# Tuning an antibody Fv against a Hyphomicrobiales DUF2249 domain-containing protein

Target: MTPIAAETERVIDIKDIDPRHRHMIIQQLVAHLAPGASLQLVVDHDPKPLRFQLEAKHGAHCQWTYLEQGPDIWRVRLQL

Starting Fv: VH: QVQLQESGPGLVAPSQSLSITCTVSGFSRTSAYTNWVRQPPGKGLEWLGMIYSSGSTYYNSALKSRLSISKDNSKSQVFLKMNSLHTDDTARYYCAREDGGDKVYWGQGTTLTVSS VL: DIVLTQSPASLSASVGETVTITCRASGNDVDLSAWYQQKQGKSPQLLVYYVPFLADGVPSRFSGSGSGTQYSLKINSLQPDDFGSYYCQHEGPDSDTFGGGTKLEIK

Folding the sequences together gives this model.
């Protein structure tokens, strides 16, 4: 199996989404991912509450990987 | 660190308008946004509304017809305007800035008394 | 519109006791819930954000728990500095709401 390079994924810069709508929009995006597909989130802080909510809803099926950990840019890969 | 300070008129007659300024200093993330909250004497907290960095605003539905929130980024200021004041609007008014979801900074608040 | 029902409205307790304050939301929403502490004459301070995360500097004897429409704040081994008022908050896509508050007084 060939690893998927980061540039073949959708990359979502969530700074353009009003903060109170981010969790709902991201949860909808994750819910519509094809099996084996992934996406990256780019944000200006550690999105720990989003991780908690996604893990609660999807369990081990939703893999969370930090690709960049601040201080200015946080990048996370989500994969179902 | 972020610091907030409210300034307002202190005392206003009924039916007049309120204008309060929140001055923000210190580092603030690009996604940070400002809430307005009030607290009548001896009572609880009441959310009034907010303004995102984009300029989008949301208001407490019960007060929306009387409220306006705006900002001036060049002065690092956020403004609250409330029209048609009543004595029940007597309260301490706070601005609070949510910076990254895990931090909320509050000003000391400014007291408004609405009295004839 | 989300309504928060916070209980109890007031509570007397002694240093060293454990207390629990509860908050019930009138509907399901994006679960963006928080707890604030307000000491007499001071501004509110964030304790718990997006249940169950503690804000920086908050002692581990504070804990938030719950999900959906019900959540609680537990304070173990009360200290003199813990007396004051506590408010739950819910941040929804359409609205923001505080609970009515709980005044925690020393016995």
């Amino acid at each position: 199996m060939t690893p998927i390079a980061a540039e073949t994924e959708r990359v979502i810069d969530i700074k353009d989404i009003d903060p109170r709508h981010r969790h709902m929009i991201i949860q909808q995006l994750v819910a519509h991912l094809a099996p084996g597909a992934s996406l990256q989130l780019v944000v200006d802080h550690d999105p720990k509450p989003l991780r908690f909510q996604l893990e609660a809803k999807h369990g081990a099926h939703c893999q969370w990987t930090y690709l960049e950990q601040g201080p200015d840019i946080w990048r996370v890969r989500l994969q179902l | 660190q972020v610091q907030l300070q409210e300034s307002g008129p202190g005392l206003v007659a009924p039916s007049q308008s309120l204008s309060i300024t929140c001055t923000v200093s210190g580092f603030s993330r690009t996604s940070a946004y400002t809430n307005w909250v009030r607290q009548p004497p001896g009572k609880g907290l009441e959310w009034l509304g907010m303004i995102y960095s984009s300029g989008s605003t949301y208001y407490n539905s019960a007060l929306k017809s009387r409220l306006s929130i705006s900002k001036d980024n060049s002065k690092s200021q956020v403004f609250l305007k409330m029209n048609s004041l009543h004595t029940d609007d007597t309260a301490r008014y706070y601005c609070a800035r949510e910076d990254g979801g895990d931090k909320v900074y509050w000003g000391q608040g400014t007291t408004l008394t609405v009295s004839s | 519109d989300i309504v928060l029902t916070q209980s109890p409205a007031s509570l007397s307790a002694s240093v060293g006791e454990t207390v629990t304050i509860t908050c019930r939301a009138s509907g399901n929403d994006v679960d963006l819930s928080a707890w604030y502490q307000q000491k007499q004459g001071k501004s509110p301070q964030l304790l718990v954000y997006y249940v169950p995360f503690l804000a920086d500097g908050v002692p581990s004897r504070f804990s938030g728990s719950g999900s959906g429409t019900q959540y609680s704040l537990k304070i173990n081994s009360l200290q003199p500095d813990d007396f004051g008022s506590y408010y739950c908050q819910h941040e929804g896509p359409d609205s923001d709401t505080f609970g009515g508050g709980t005044k925690l007084e020393i016995k």

All structures and outcomes here come from computation, not experiment. Prefixes H: and L: mark the antibody's heavy and light chains, unprefixed residues are the target's, and numbering is sequential along each chain.

## Step 1: L:F53, L:E91 and L:G92

L:F53→Y, L:E91→I and L:G92→A together come out behind in the prediction, so the template (the best design so far) remains the starting Fv. There, L:F53 in CDR-L2 rests against K48, P49 and F52, while in CDR-L3, L:E91 forms a salt bridge with R20 and L:G92 grazes it. The variant cannot be placed reliably on the target. Losing an acid beside R20 is a plausible cause, but no change is tested alone.

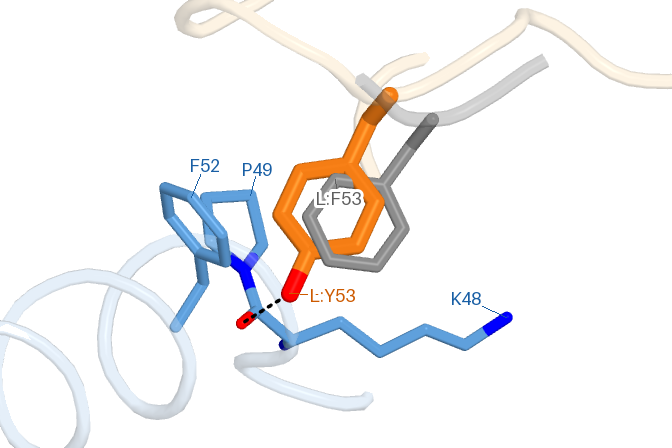
L:F53→Y near K48, P49 and F52, with the old side chain gray, the new one orange and target residues blue. These views use one predicted model apiece and draw its polar contacts as dashes; the description keeps to bonds found in a majority of the models.

## Step 2: L:V30 and L:L32

With L:V30→T and L:L32→P, the prediction is about level, and the template stays. L:V30 has no lasting target contact, and L:L32 only brushes R20. Neither replacement engages the target, so these CDR-L1 positions seem to have had little to lose.

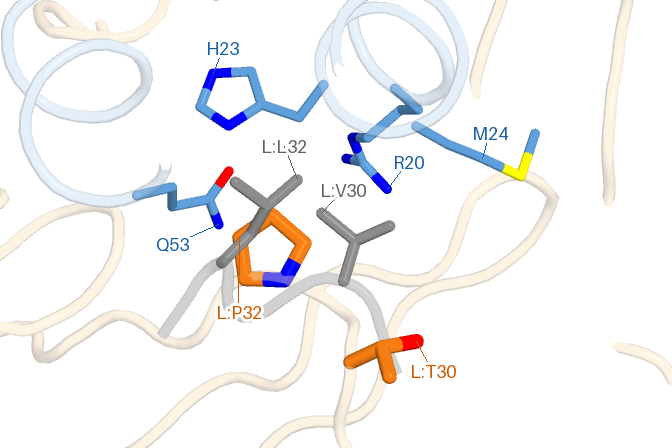
L:L32→P and L:V30→T, with R20, H23, M24 and Q53.

## Step 3: H:Y58

H:Y58→V comes out behind and is dropped. This CDR-H2 tyrosine only skims D18, yet with valine the binding pose becomes uncertain. So faint a contact does not explain the loss, though the ring may support neighbouring antibody residues.

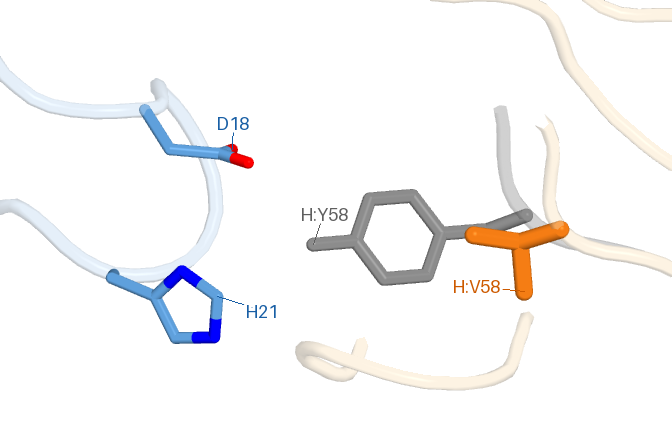
H:Y58→V, with D18 and H21.

## Step 4: H:Y52 and L:F53

The pair H:Y52→L and L:F53→E also falls behind the template. H:Y52 in CDR-H2 lies against D18 and P19, and L:F53 covers K48, P49 and F52. Without these rings, no dependable pose emerges. Glutamate might complement K48, but it is a poor partner for proline and phenylalanine. Either change could be responsible.

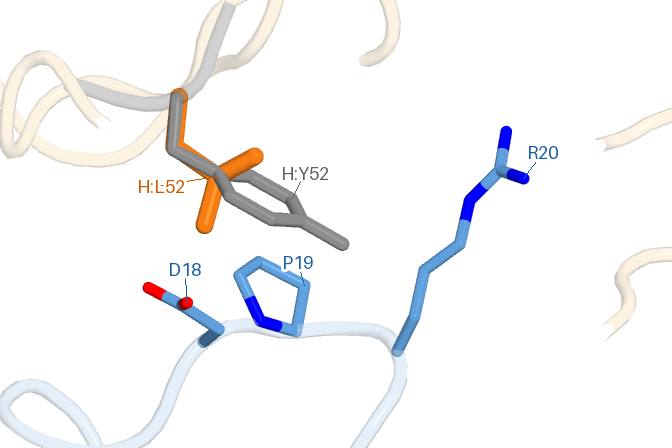
H:Y52→L near D18, P19 and R20, with the variant laid onto the earlier pose.

## Step 5: H:R29, H:Y52 and L:D31

Combining H:R29→L, H:Y52→W and L:D31→E leaves the design behind in the prediction. In the template, H:R29 in CDR-H1 meets D44, H:Y52 meets D18 and P19, and L:D31 just reaches Q53. The variant's placement is unresolved. Leucine removes a positive charge beside an acid, and tryptophan may be too bulky, but the effects cannot be separated.

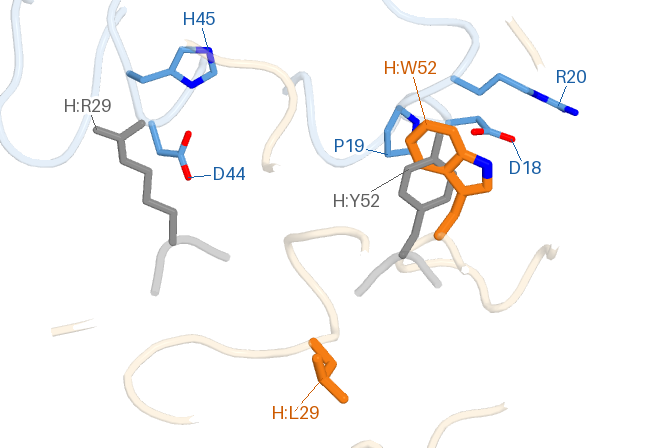
H:Y52→W and H:R29→L, with D18, P19, R20, D44 and H45.

## Step 6: H:D102 and L:D31

H:D102→Y with L:D31→F comes out ahead and becomes the template. The CDR-H3 aspartate had no stable contact, whereas H:Y102 hydrogen-bonds to H23 and lies against H45 and P49. In CDR-L1, L:F31 turns a glancing contact with Q53 into close packing. Both rings probably cover surface that the short acids left unused.

The pose also shifts. H:Y33 leaves P19 to contact and hydrogen-bond with D18, and the backbone hydrogen bond of H:G100 moves from H45 to R22.

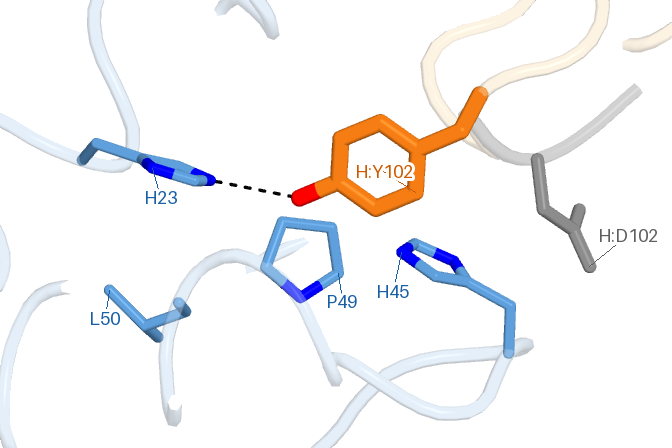
H:D102→Y, with H23, H45, P49 and L50.

## Step 7: H:G100 and L:F31

H:G100→D and L:F31→L come out behind the new template. In place of the glycine's backbone bond to R22, H:D100 touches H45 and brings its negative charge close to D44. L:L31 still contacts Q53. H:Y33 regains P19, but H:Y102 loses its bond to H23. Charge repulsion is a likely contributor, although the smaller leucine may matter too.

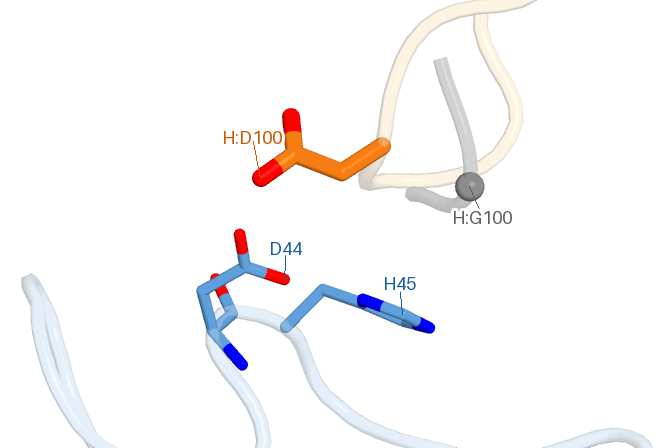
H:G100→D near D44 and H45, with the old binder laid onto the new pose.

## Step 8: H:Y33 and L:P93

H:Y33→K plus L:P93→R lands far behind in the prediction. H:Y33 in CDR-H1 had hydrogen-bonded to D18 and lain against both D18 and R20, while L:P93 in CDR-L3 sat against H21. No trustworthy pose is found for the variant. Both changes put positive charge near R20, which may repel it.

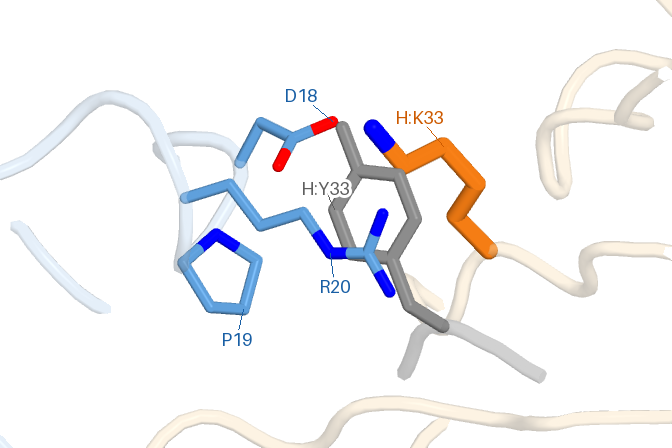
H:Y33→K, with D18, P19 and R20.

## Step 9: H:Y33, H:G101 and L:G92

The trio H:Y33→N, H:G101→P and L:G92→I comes out far behind, and its position on the target is uncertain. Asparagine can hydrogen-bond but lacks the tyrosine's reach and flat face for D18 and R20. H:G101 had lightly touched H45, and the backbone of L:G92 had bonded to R20. Replacing these glycines could also strain both CDR3 loops.

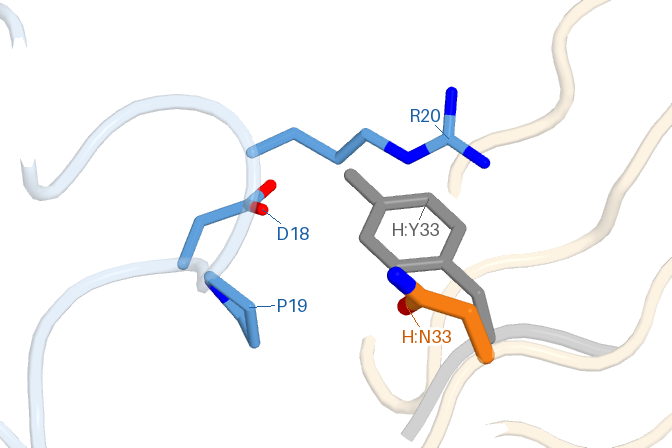
H:Y33→N near D18, P19 and R20, with the variant laid onto the earlier pose.

## Step 10: L:L32

L:L32→Y comes out roughly even and is not kept. Neither side chain holds a contact with the target. Elsewhere, H:Y33 picks up P19, while H:G100 loses its bond to R22 and H:Y102 loses H23 and P49. These rearrangements have little net effect on the prediction.

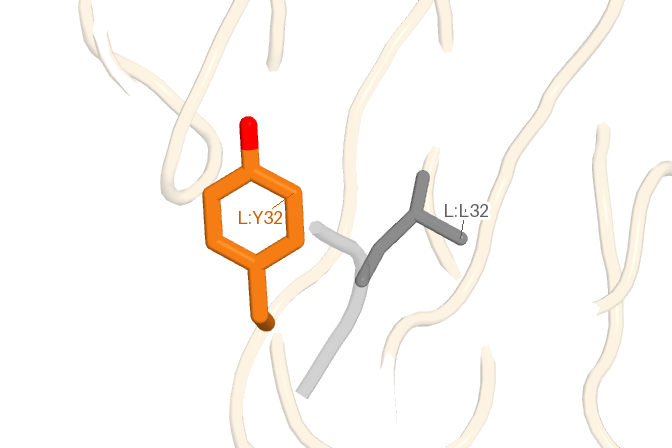
L:L32→Y, with the old binder laid onto the new pose and no target residue close enough to draw.

## Step 11: H:S31, H:G100 and H:G101

H:S31→R, H:G100→P and H:G101→A move the design ahead, making a new template. Where serine grazed K15 and P19, H:R31 reaches D16 and forms a salt bridge. H:P100 nestles against P19, and its backbone bonds to H45 instead of R22. H:A101 firms up the contact with H45.

Unlike the aspartate of step 7, proline adds no charge near D44. Replacing glycines may also stiffen CDR-H3 in a useful shape, though the credit belongs to the group.

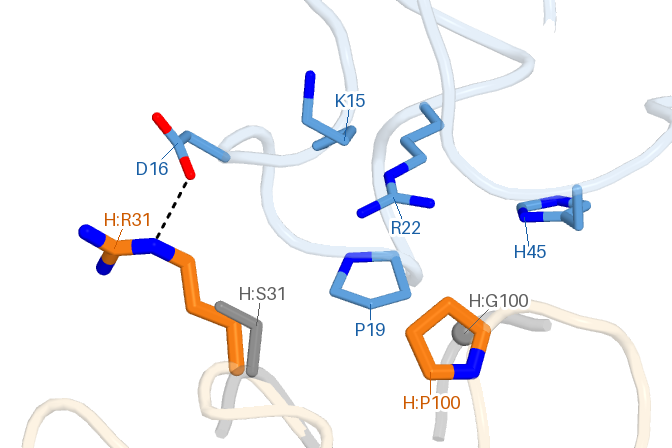
H:G100→P and H:S31→R, with K15, D16, P19, R22 and H45.

## Step 12: L:L32 and L:P93

L:L32→Y together with L:P93→L comes out ahead and is carried forward. L:Y32 now lies against H23, which the leucine did not engage, and L:L93 takes over the proline's contact with H21. The same tyrosine made no real difference in step 10. The gain may therefore come from L:L93, or from the tyrosine finding a partner in its altered surroundings.

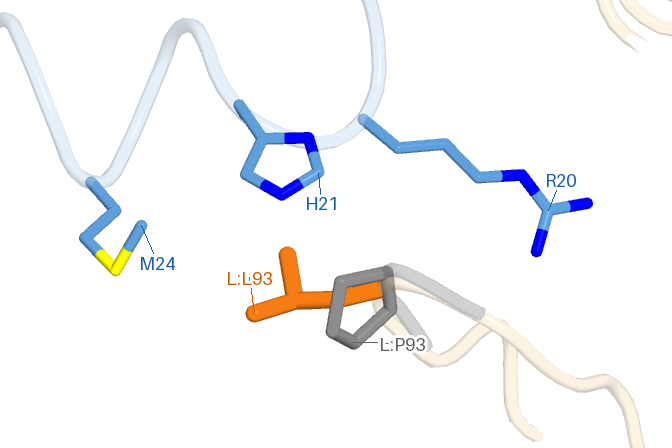
L:P93→L, with R20, H21 and M24.

## Step 13: L:G92

On its own, L:G92→T puts the design far behind. The backbone bond to R20 survives, but H:E98 loses its salt bridge to R20, H:R31 trades packing with D16 for K15, and H:P100 loses P19. New contacts from H:R29 to the D44 backbone and from H:Y33 to P19 do not compensate. A side chain here seems to disturb the fit around R20, consistent with the losses involving alanine and isoleucine in steps 1 and 9.

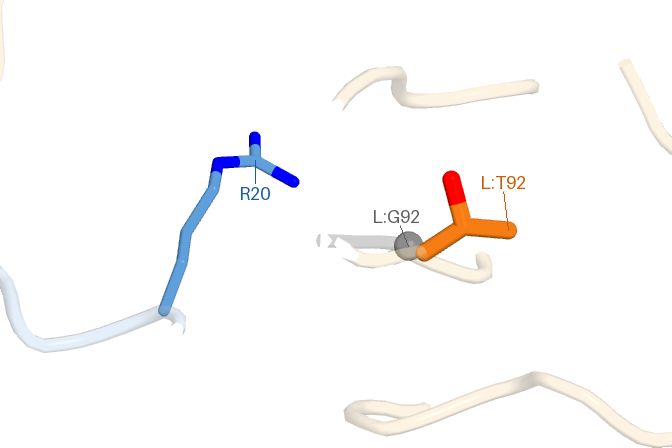
L:G92→T beside R20.

## Step 14: L:L93 and L:D96

The prediction places L:L93→N with L:D96→E far behind the template. Leucine's snug contact with H21 gives way to faint touches on R20 and H21. L:E96 keeps the salt bridge to R20 and adds packing, and H:Y102 gains a hydrogen bond to H45. Lost nonpolar contact at H21 is the clearest suspect, but the longer acid could also fit less well.

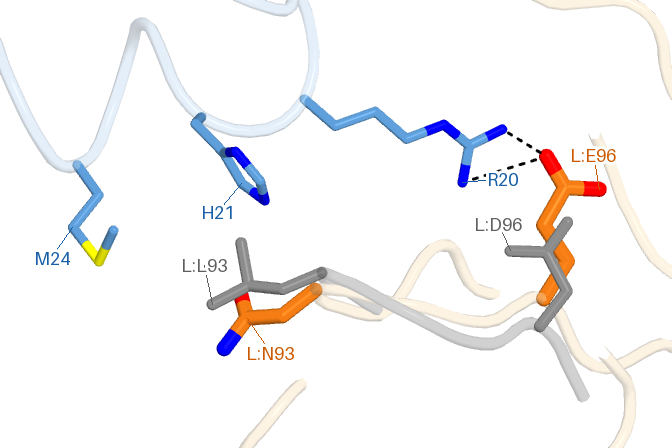
L:L93→N and L:D96→E, with R20, H21 and M24.

## Step 15: L:V51

L:V51→L comes out ahead and joins the template. Neither residue keeps contact with the target, so the contacts do not account for the gain. Leucine might help position its CDR-L2 neighbours, which face P49 and F52.

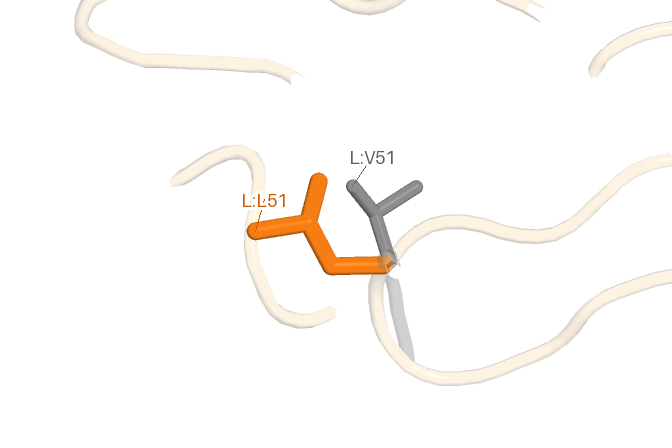
L:V51→L, with no target residue close enough to draw.

## Step 16: H:Y102

H:Y102→S falls far behind in the prediction. The tyrosine lies against H45 and P49, whereas serine makes no lasting contact. Since this change is made alone and keeps a hydroxyl, it suggests that the ring's size and reach are what count.

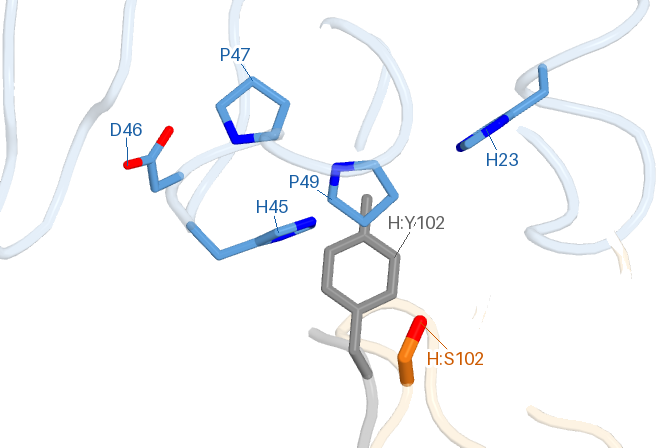
H:Y102→S, with H23, H45, D46, P47 and P49.

## Step 17: H:Y33, H:E98 and L:Y50

H:Y33→K, H:E98→D and L:Y50→V come out far behind, leaving the template unchanged. The changes remove the ring against D18 and R20, shorten a CDR-H3 acid that pairs with R20, and remove the ring against H23 and P49. The variant has no reliable pose, and any of these could contribute.

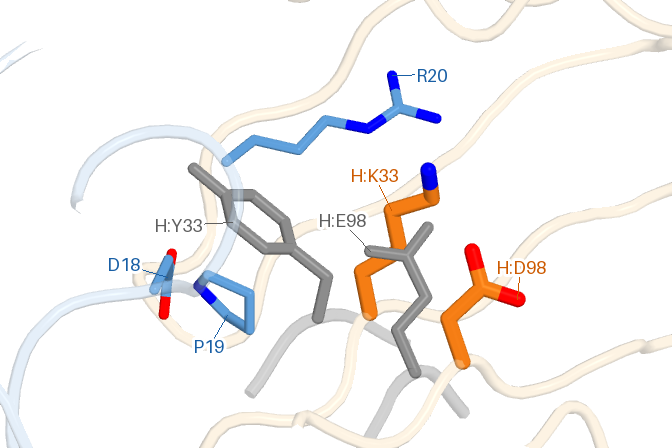
H:Y33→K and H:E98→D, with D18, P19 and R20.

## The resulting design

The best design is the template from step 15. It comes out far ahead of the start in the prediction, with a confidently modelled interface. It carries H:S31→R, H:G100→P, H:G101→A, H:D102→Y, L:D31→F, L:L32→Y, L:V51→L and L:P93→L.

Final Fv: VH: QVQLQESGPGLVAPSQSLSITCTVSGFSRTRAYTNWVRQPPGKGLEWLGMIYSSGSTYYNSALKSRLSISKDNSKSQVFLKMNSLHTDDTARYYCAREDPAYKVYWGQGTTLTVSS VL: DIVLTQSPASLSASVGETVTITCRASGNDVFYSAWYQQKQGKSPQLLVYYLPFLADGVPSRFSGSGSGTQYSLKINSLQPDDFGSYYCQHEGLDSDTFGGGTKLEIK

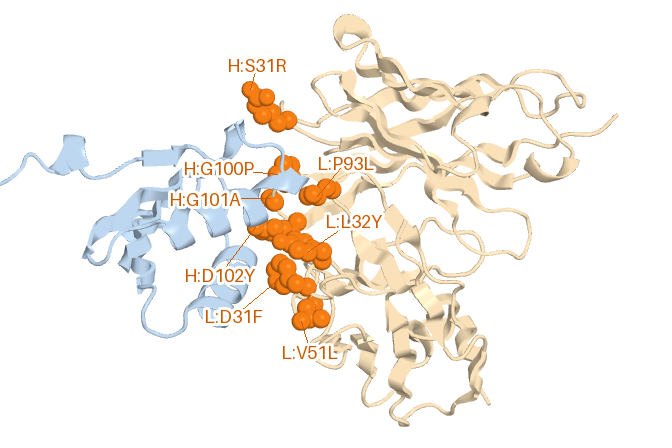
The final complex, with the target pale blue, the binder pale orange and side chains that differ from the start as orange spheres.

## What the target wants from a binder

Around R20, the predictions favor acids and a close fit. H:E98 and L:D96 supply salt bridges, the backbones of L:G92 and L:S95 supply hydrogen bonds, and H:Y33, H:M50 and L:E91 enclose the side chain. The acids D16 and D44 pair with arginines, H:R31 and H:R29.

The surface spanning H23, H45, P49, F52 and Q53 favors aromatic rings: H:Y102, L:F31, L:Y32, L:Y49, L:Y50 and L:F53. D18 and P19 suit the tyrosines H:Y33 and H:Y52. Nonpolar residues complete the fit, with H:P100 at P19, H:A101 at H45 and L:L93 at H21. Away from the interface, leucine is preferred to valine at L:51.

Changes made alone argue against shrinking H:Y102 or H:Y58, and against giving up the glycine at L:92. Grouped changes argue more tentatively against replacing H:Y33 or H:Y52, putting a polar residue at L:93, or placing an acid near D44 or extra positive charge near R20.